# Editing a nanobody against a gamma-glutamylcyclotransferase

The target, glutathione-specific gamma-glutamylcyclotransferase from Rhodospirillales: MSTGAENANASITGELIWPDEGGVAWVFGYGSLMWEPGFPYLERRRALLIGYHRSLCILSIRNRGTVERPGLALGLDRGGACRGFAFRIHPDDVEAARVYLWEREMSHGVYVPKSLPVRFPDATRTRALVFVARLGHPQYVRDDEHERAAELVAQGVGICGTALDYLRNVVGHLDEFGIADCPLHRVLIRAEAIAVRNRGDTA

The starting binder, a 117-residue nanobody: QVQLQESGGGLVEAGGSLRLSCLGSGLISDLVQVGWFRQAPGKEREFVASILMKLGYTNYADSVKGRFTISRDNAKNTVYLQMSSLKPEDTAVYYCAGITPDQNEVWGQGTQVTVSS

Backbone model:
Amino acid sequence: MSTGAENANASITGELIWPDEGGVAWVFGYGSLMWEPGFPYLERRRALLIGYHRSLCILSIRNRGTVERPGLALGLDRGGACRGFAFRIHPDDVEAARVYLWEREMSHGVYVPKSLPVRFPDATRTRALVFVARLGHPQYVRDDEHERAAELVAQGVGICGTALDYLRNVVGHLDEFGIADCPLHRVLIRAEAIAVRNRGDTA
Amino acid sequence: QVQLQESGGGLVEAGGSLRLSCLGSGLISDLVQVGWFRQAPGKEREFVASILMKLGYTNYADSVKGRFTISRDNAKNTVYLQMSSLKPEDTAVYYCAGITPDQNEVWGQGTQVTVSS
Repeated sequence: MSTGAENANASITGELIWPDEGGVAWVFGYGSLMWEPGFPYLERRRALLIGYHRSLCILSIRNRGTVERPGLALGLDRGGACRGFAFRIHPDDVEAARVYLWEREMSHGVYVPKSLPVRFPDATRTRALVFVARLGHPQYVRDDEHERAAELVAQGVGICGTALDYLRNVVGHLDEFGIADCPLHRVLIRAEAIAVRNRGDTA
Repeated sequence: QVQLQESGGGLVEAGGSLRLSCLGSGLISDLVQVGWFRQAPGKEREFVASILMKLGYTNYADSVKGRFTISRDNAKNTVYLQMSSLKPEDTAVYYCAGITPDQNEVWGQGTQVTVSS
């Protein structure tokens, strides 16, 4: 009974303390958080995460695929850099945002929360909450073969719709934001071509 | 419920080869994906290789690509990791793991691989 309050931050987030004591609460979005953050924020700024890149590195076997015909979903894979948005959260909203983000991002164990430095266009830096792919998870896939990624995207159909529509939506929003992601564009182009062939018509 | 058990670890000289086996106690082909992971002392567990059991697609970490090969033999209910050109940096406990259709993780107990210089 007497030990329940020794480290409330550690019990809420496991090993991660976010925000740092005295620090400002920032969240980095690289995917759907960029257009549907789902929490109130004071500002949204373009930001660069160094050390991780946007990738179709999560096997999708429910939302955008099935056990028999898996699809793919986004994660942050190790290496490179990632352009996205950092969201600053008012101190009064941090606890609610923490609860929301953990439920949104941690329900299947495929992501790991980290506090990582991000760089703003004016070269200043902050630390942000970032959900990266859990590289030691057996649902992790290394996205280094664009043809295989395109085949999985073209085939995946799950309870949230097709993996192809998911990728179309991702690329569409990246284009609207002016964020270049040439590997995802190449996967989309190839997946579209595969989907046309799979119709079985030569029309 | 599938359970996994690794074998084939041991001591080997740099440049040598080993083959690790991951045997299922139920049908290993019922897992969606099977992978090999390794953990050196004082380091986090890291991805080595994986195979998508239905389609046969394989993936490798950069550090092992070209040296390690993952394969499956459904008749023997086994997934293999063939390791060649071993380096001291490959020294670790190697784990076999899979993901079930219900998205549950299944892990083996691990097998020690030690590469002497």

The site on the target consists mostly of loops. It includes a nonpolar patch (Leu59, Ile61, Val67), a stretch from Leu135 to Asp144, and a helical surface bearing Arg148, Glu151 and Leu152. The binder meets it with its three variable loops (CDR1 to CDR3) and part of its framework. Numbering is sequential along each chain and follows no antibody scheme.

All structures and binding outcomes here are predictions, untested by experiment. Each mutant is compared with the baseline, the best design so far, and its edits are discarded unless it improves on that design.

## 1. Gln33→Asn

Binder Gln33, in CDR1, rests against target Leu59 and hydrogen-bonds to the target backbone at Pro138 and Tyr140. The mutant seems, in prediction, to bind about as strongly as the baseline.

The shorter amide keeps the Leu59 and Pro138 contacts but misses Tyr140, and binder Gln103 loses its hydrogen bond to target Gln139. New packing by binder Phe47 and Ile99 may compensate.

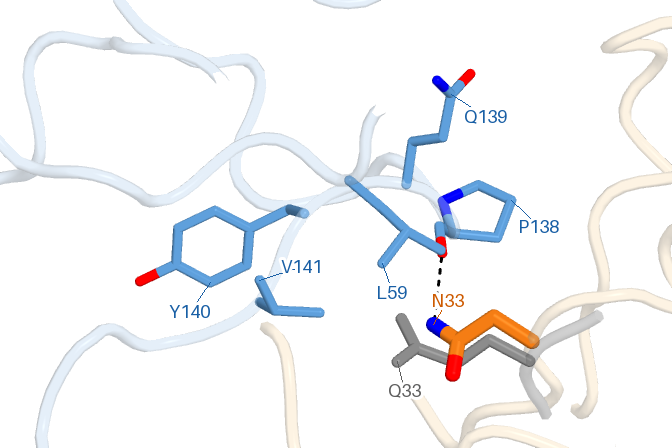
Gln33→Asn, with the old side chain gray, the new one orange, and target residues including Leu59, Pro138 and Tyr140 blue. In every panel, a dashed line is a polar contact in that particular model; the description keeps to bonds found in a majority of the models.

## 2. Val32→Met + Thr100→Met

Val32 in CDR1 lies against target Ile61 and Val67, while Thr100 in CDR3 only grazes Ile61. Here predicted binding is far worse.

No reliable bound arrangement emerges. Methionine may be too long for one of these positions, but the pair cannot show which.

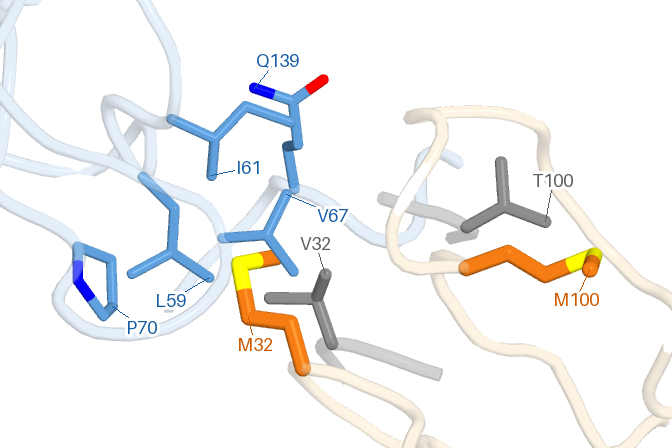
Val32→Met + Thr100→Met near target Ile61 and Val67.

## 3. Lys54→Phe + Tyr57→Ile

In CDR2, Lys54 forms a salt bridge with target Glu68, and Tyr57 contacts target Arg148 and Leu152 while hydrogen-bonding to Glu151. Next to the baseline, the mutant is expected to bind far worse.

Its placement is uncertain. Neither replacement offers a polar partner to the target's glutamates, which plausibly contributes.

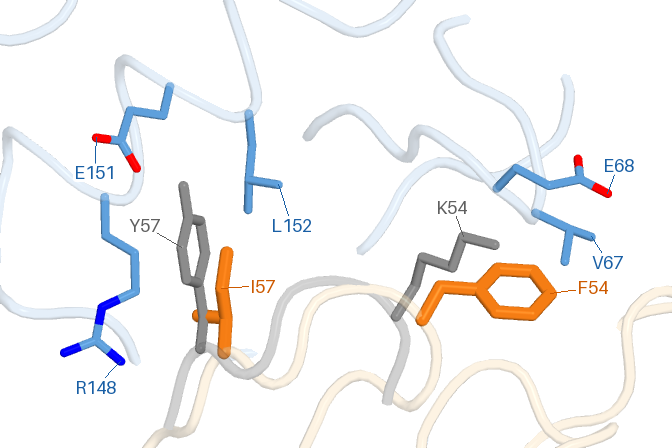
Lys54→Phe + Tyr57→Ile with target Glu68, Arg148, Glu151 and Leu152.

## 4. Leu55→Val + Thr100→Val

Leu55 in CDR2 brushes target Leu152 and Gln155, and binder Thr100 brushes target Ile61. Modelling suggests that the mutant binds far less strongly than the baseline.

The complex cannot be modelled with confidence, and such faint original contacts do not explain the loss.

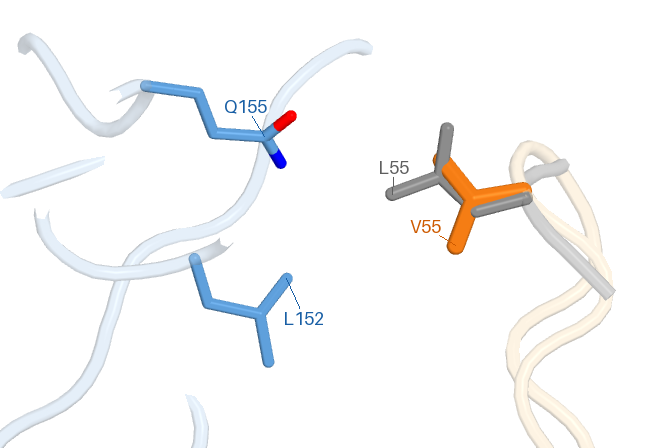
Leu55→Val beside target Leu152 and Gln155.

## 5. Ser29→Asp

Ser29 in CDR1 makes no consistent contact with the target. In this case, computed binding is about the same.

Aspartate finds no regular partner either, so its charge probably lies too far away to matter.

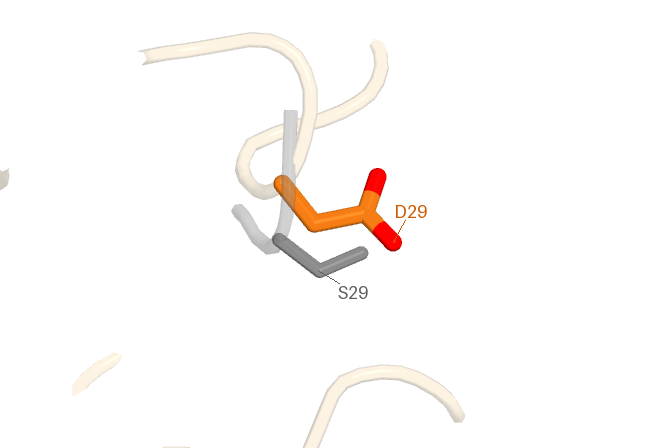
Ser29→Asp, with no target residue near enough to draw.

## 6. Pro101→Arg

Pro101 in CDR3 sits against target Val67. Compared with the baseline, the mutant is predicted to bind worse.

The arginine cannot be placed reliably. A long, charged side chain is probably a poor substitute for a compact ring facing valine.

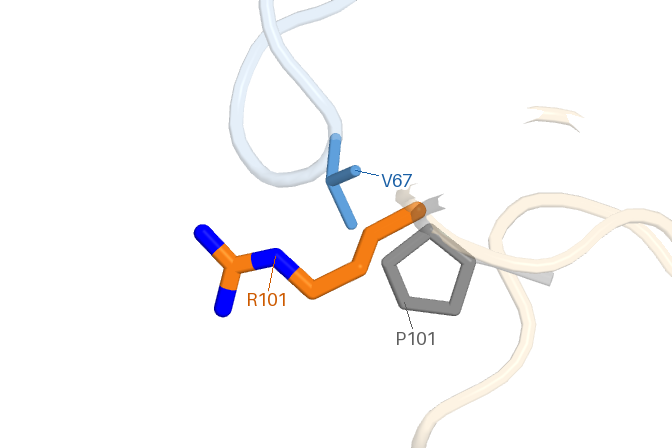
Pro101→Arg beside target Val67.

## 7. Glu105→Met

Glu105 in CDR3 forms a salt bridge with target Arg134, hydrogen-bonds to target His137, and lies against His137 and Pro138. The mutant appears in the model to bind far less strongly.

No dependable complex results. Methionine has similar reach but lacks the carboxylate, suggesting that polarity or charge matters here.

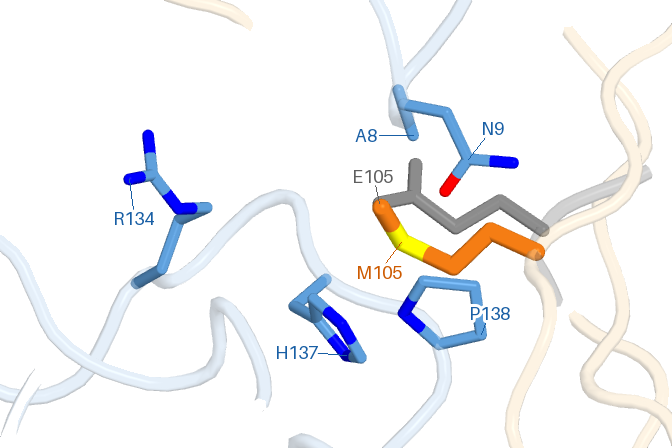
Glu105→Met with target Arg134, His137 and Pro138.

## 8. Ile99→Leu

Ile99 in CDR3 contacts target Pro138. Here predicted binding is better, and the mutant becomes the baseline.

Leu99 retains Pro138 and also reaches target Ile61 and Gln139, although binder Glu105 lets go of target His137. Moving the side-chain branch one carbon outward probably improves the fit without adding bulk.

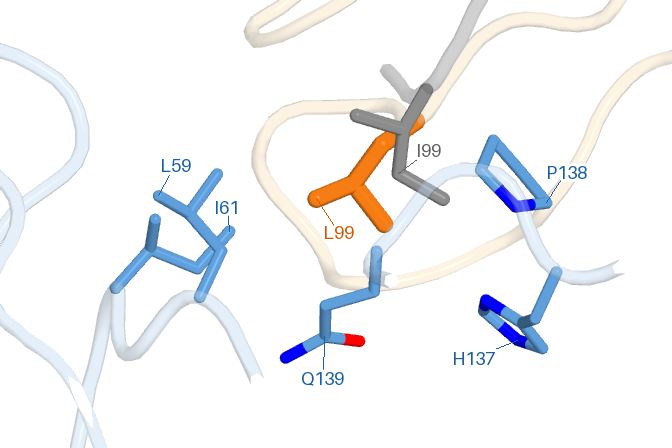
Ile99→Leu among target Ile61, Pro138 and Gln139.

## 9. Pro101→Gly

This edit removes the ring that binder Pro101 presents to target Val67. Next to the baseline, the mutant is expected to bind worse.

Glycine merely skims target Ile61 and Val67. Like arginine, it gives up proline's shape and backbone restraint, and either loss could be responsible.

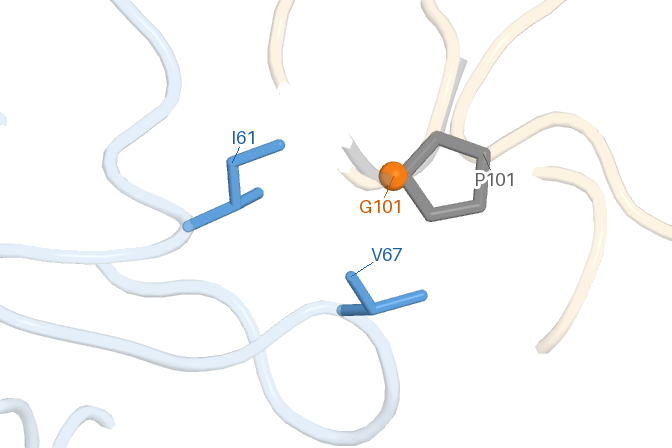
Pro101→Gly near target Ile61 and Val67.

## 10. Gly98→Asn

Gly98 in CDR3 lightly touches target Pro138. The prediction is that the mutant binds far less strongly than the baseline.

Its contacts cannot be assigned with confidence. There may be no room for a side chain, or the loop may need backbone angles that favor glycine.

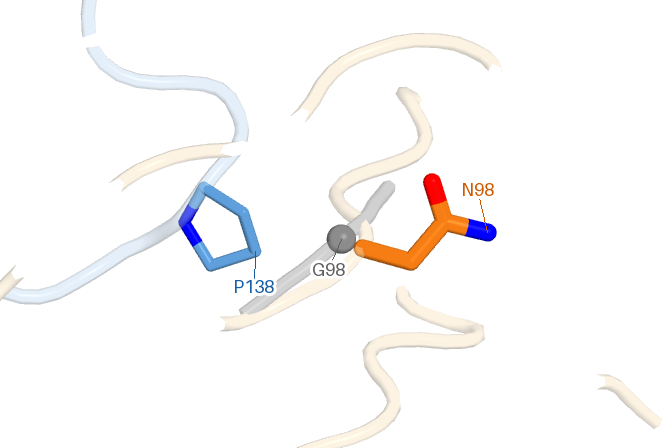
Gly98→Asn overlaid on the earlier design's pose, near target Pro138.

## 11. Asn59→Lys + Thr100→Ser

Asn59 in CDR2 rests against target Arg142, and binder Thr100 has marginal contact with target Ile61. For this pair, computed binding is far worse.

No convincing arrangement is found. Lysine may repel Arg142, but all three mutants that alter Thr100 fare badly, so that threonine might instead be needed to shape CDR3.

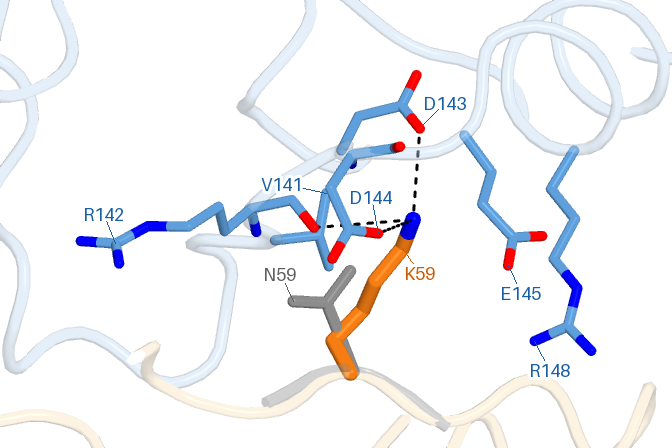
Asn59→Lys near target Arg142, Asp144 and Arg148.

## 12. Gln103→Leu

Gln103 in CDR3 contacts target Ile61 and hydrogen-bonds to target Gln139. Relative to the baseline, the mutant is predicted to bind far worse.

Leucine keeps the Ile61 contact but cannot form the hydrogen bond. That loss is the likely cause, and it comes despite binder Glu105 regaining target His137.

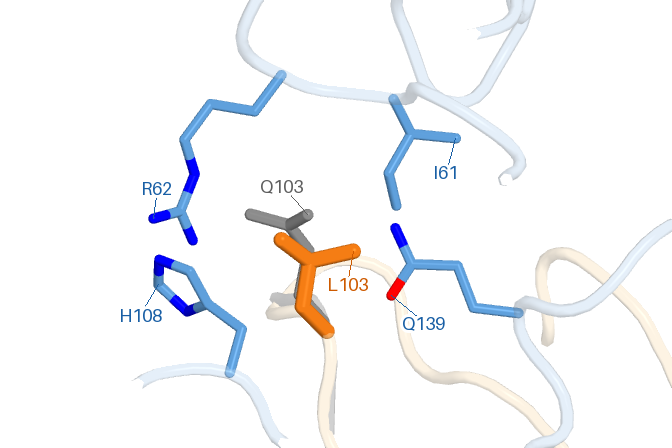
Gln103→Leu with target Ile61, Arg62 and Gln139.

## 13. Val32→Phe + Pro101→Tyr

Binder Val32 and Pro101 both touch target Val67, and Val32 also meets target Ile61. The modelled mutant seems to bind far less strongly than the baseline.

How it would sit on the target is unclear. Two aromatic rings may overcrowd a patch that accommodates small side chains.

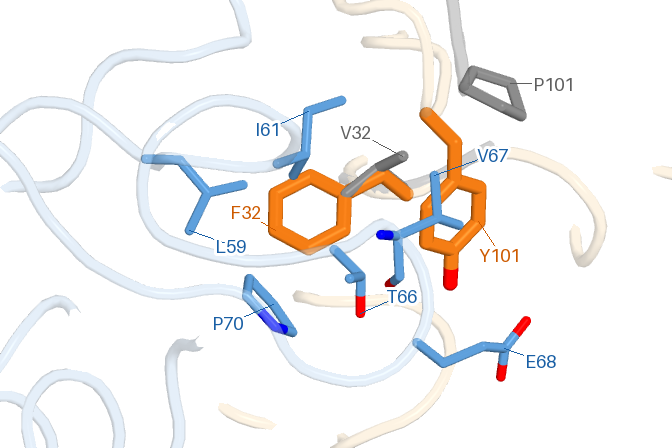
Val32→Phe + Pro101→Tyr overlaid on the earlier design's pose, near target Ile61 and Val67.

## 14. Gln33→Asn + Gln103→Glu

In the baseline, binder Gln33 hydrogen-bonds to the target backbone at Pro138 and Tyr140, while binder Gln103 engages target Ile61 and Gln139. Here predicted binding is better, and both edits join the baseline.

Asn33 keeps the Pro138 bond, loses the Tyr140 bond and gains target Leu59. Glu103 preserves both the packing and the hydrogen bond that leucine could not make, and framework Arg45 now bonds to the backbone of target Gly136. Gln33→Asn alone is neutral in mutant 1, which hints at a role for Glu103, but the backgrounds differ and neither edit can take sole credit.

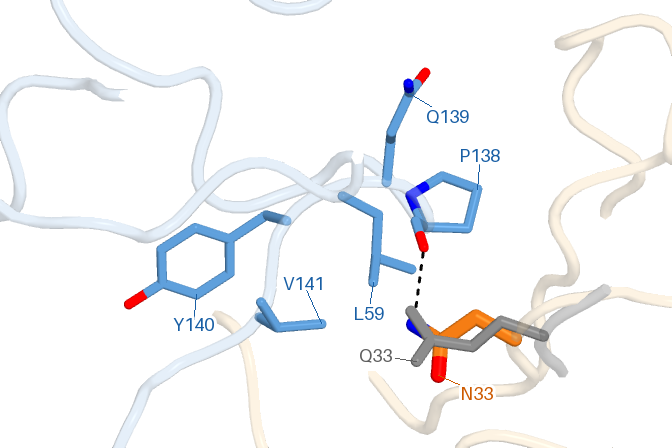
Gln33→Asn with target Leu59, Pro138 and Tyr140.

## 15. Gly56→Asp

Gly56 in CDR2 has no persistent partner on the target. Next to the baseline, the mutant is expected to bind better, so the edit is kept.

Asp56 has no such partner either, so contacts do not explain the gain. A stiffer loop or longer-range electrostatics are possibilities.

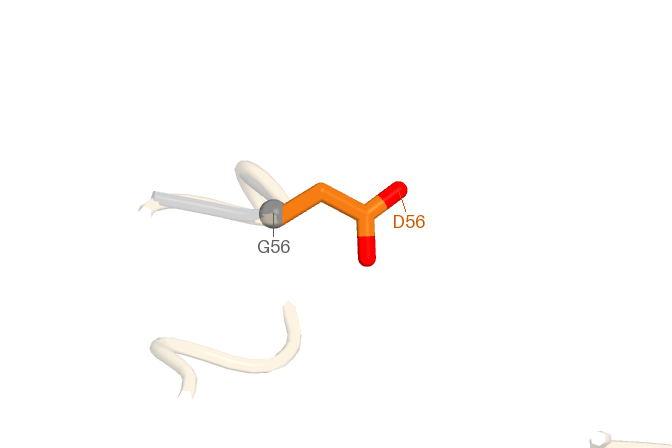
Gly56→Asp, with no target residue near enough to draw.

## 16. Ala97→Val + Pro101→Ile

In CDR3, Ala97 lies against target Pro138 and Pro101 against target Val67. Modelling suggests that the mutant binds far less strongly than the baseline.

No trustworthy complex emerges. Both replacements are nonpolar, so added bulk or the loss of proline's rigidity is the likely problem.

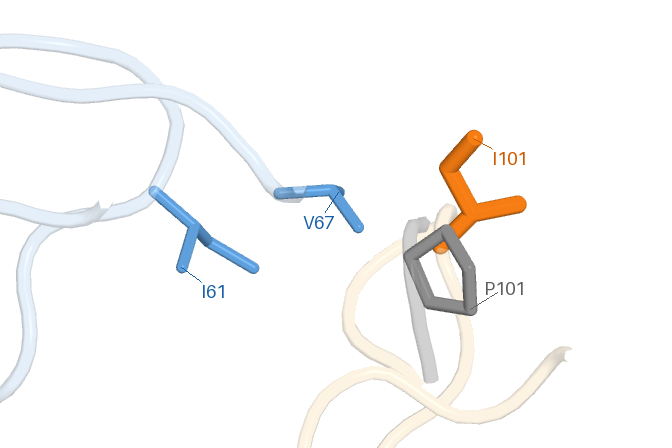
Pro101→Ile near target Ile61 and Val67.

## The resulting design

The best design carries Gln33→Asn + Gly56→Asp + Ile99→Leu + Gln103→Glu. It is predicted to bind far better than the starting nanobody, and its interface is modelled with confidence.

Its sequence: QVQLQESGGGLVEAGGSLRLSCLGSGLISDLVNVGWFRQAPGKEREFVASILMKLDYTNYADSVKGRFTISRDNAKNTVYLQMSSLKPEDTAVYYCAGLTPDENEVWGQGTQVTVSS

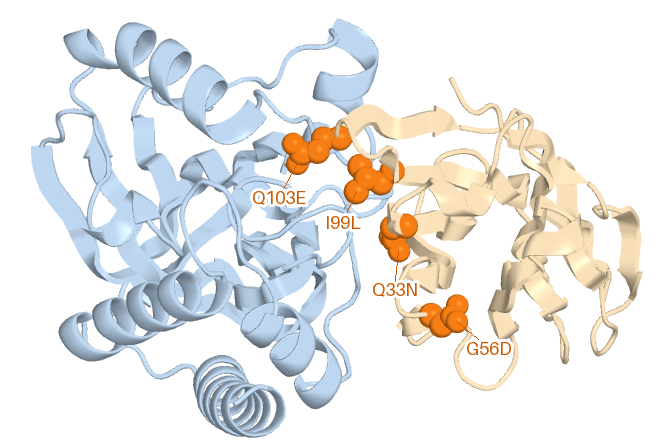
The whole final complex, with the target pale blue, the binder pale orange, and side chains that differ from the start as orange spheres.

## What this target wants

The predictions favor close nonpolar packing around target Pro138, supplied by binder Phe37, Ala97, Leu99 and Trp107. At target Ile61 and Val67 they favor compact partners, binder Val32 and Pro101, with Leu99 linking Ile61 to Pro138.

They also favor specific polar pairings. Binder position 103 does best with a side chain that hydrogen-bonds to target Gln139, and an amide at binder position 33 engages the target backbone. Binder Lys54 and Tyr57 pair with target Glu68 and Glu151, although their separate contributions are untested. Binder Asp56 is favored without a steady contact, and Glu105 is preferred to methionine in the starting design, although it finally only rests against target Pro138.

In the binder, the predictions argue against replacing Pro101, putting asparagine at position 98, or making positions 103 and 105 nonpolar. Enlarging Val32 or Ala97 and altering Thr100 also look risky, though that evidence comes only from paired edits.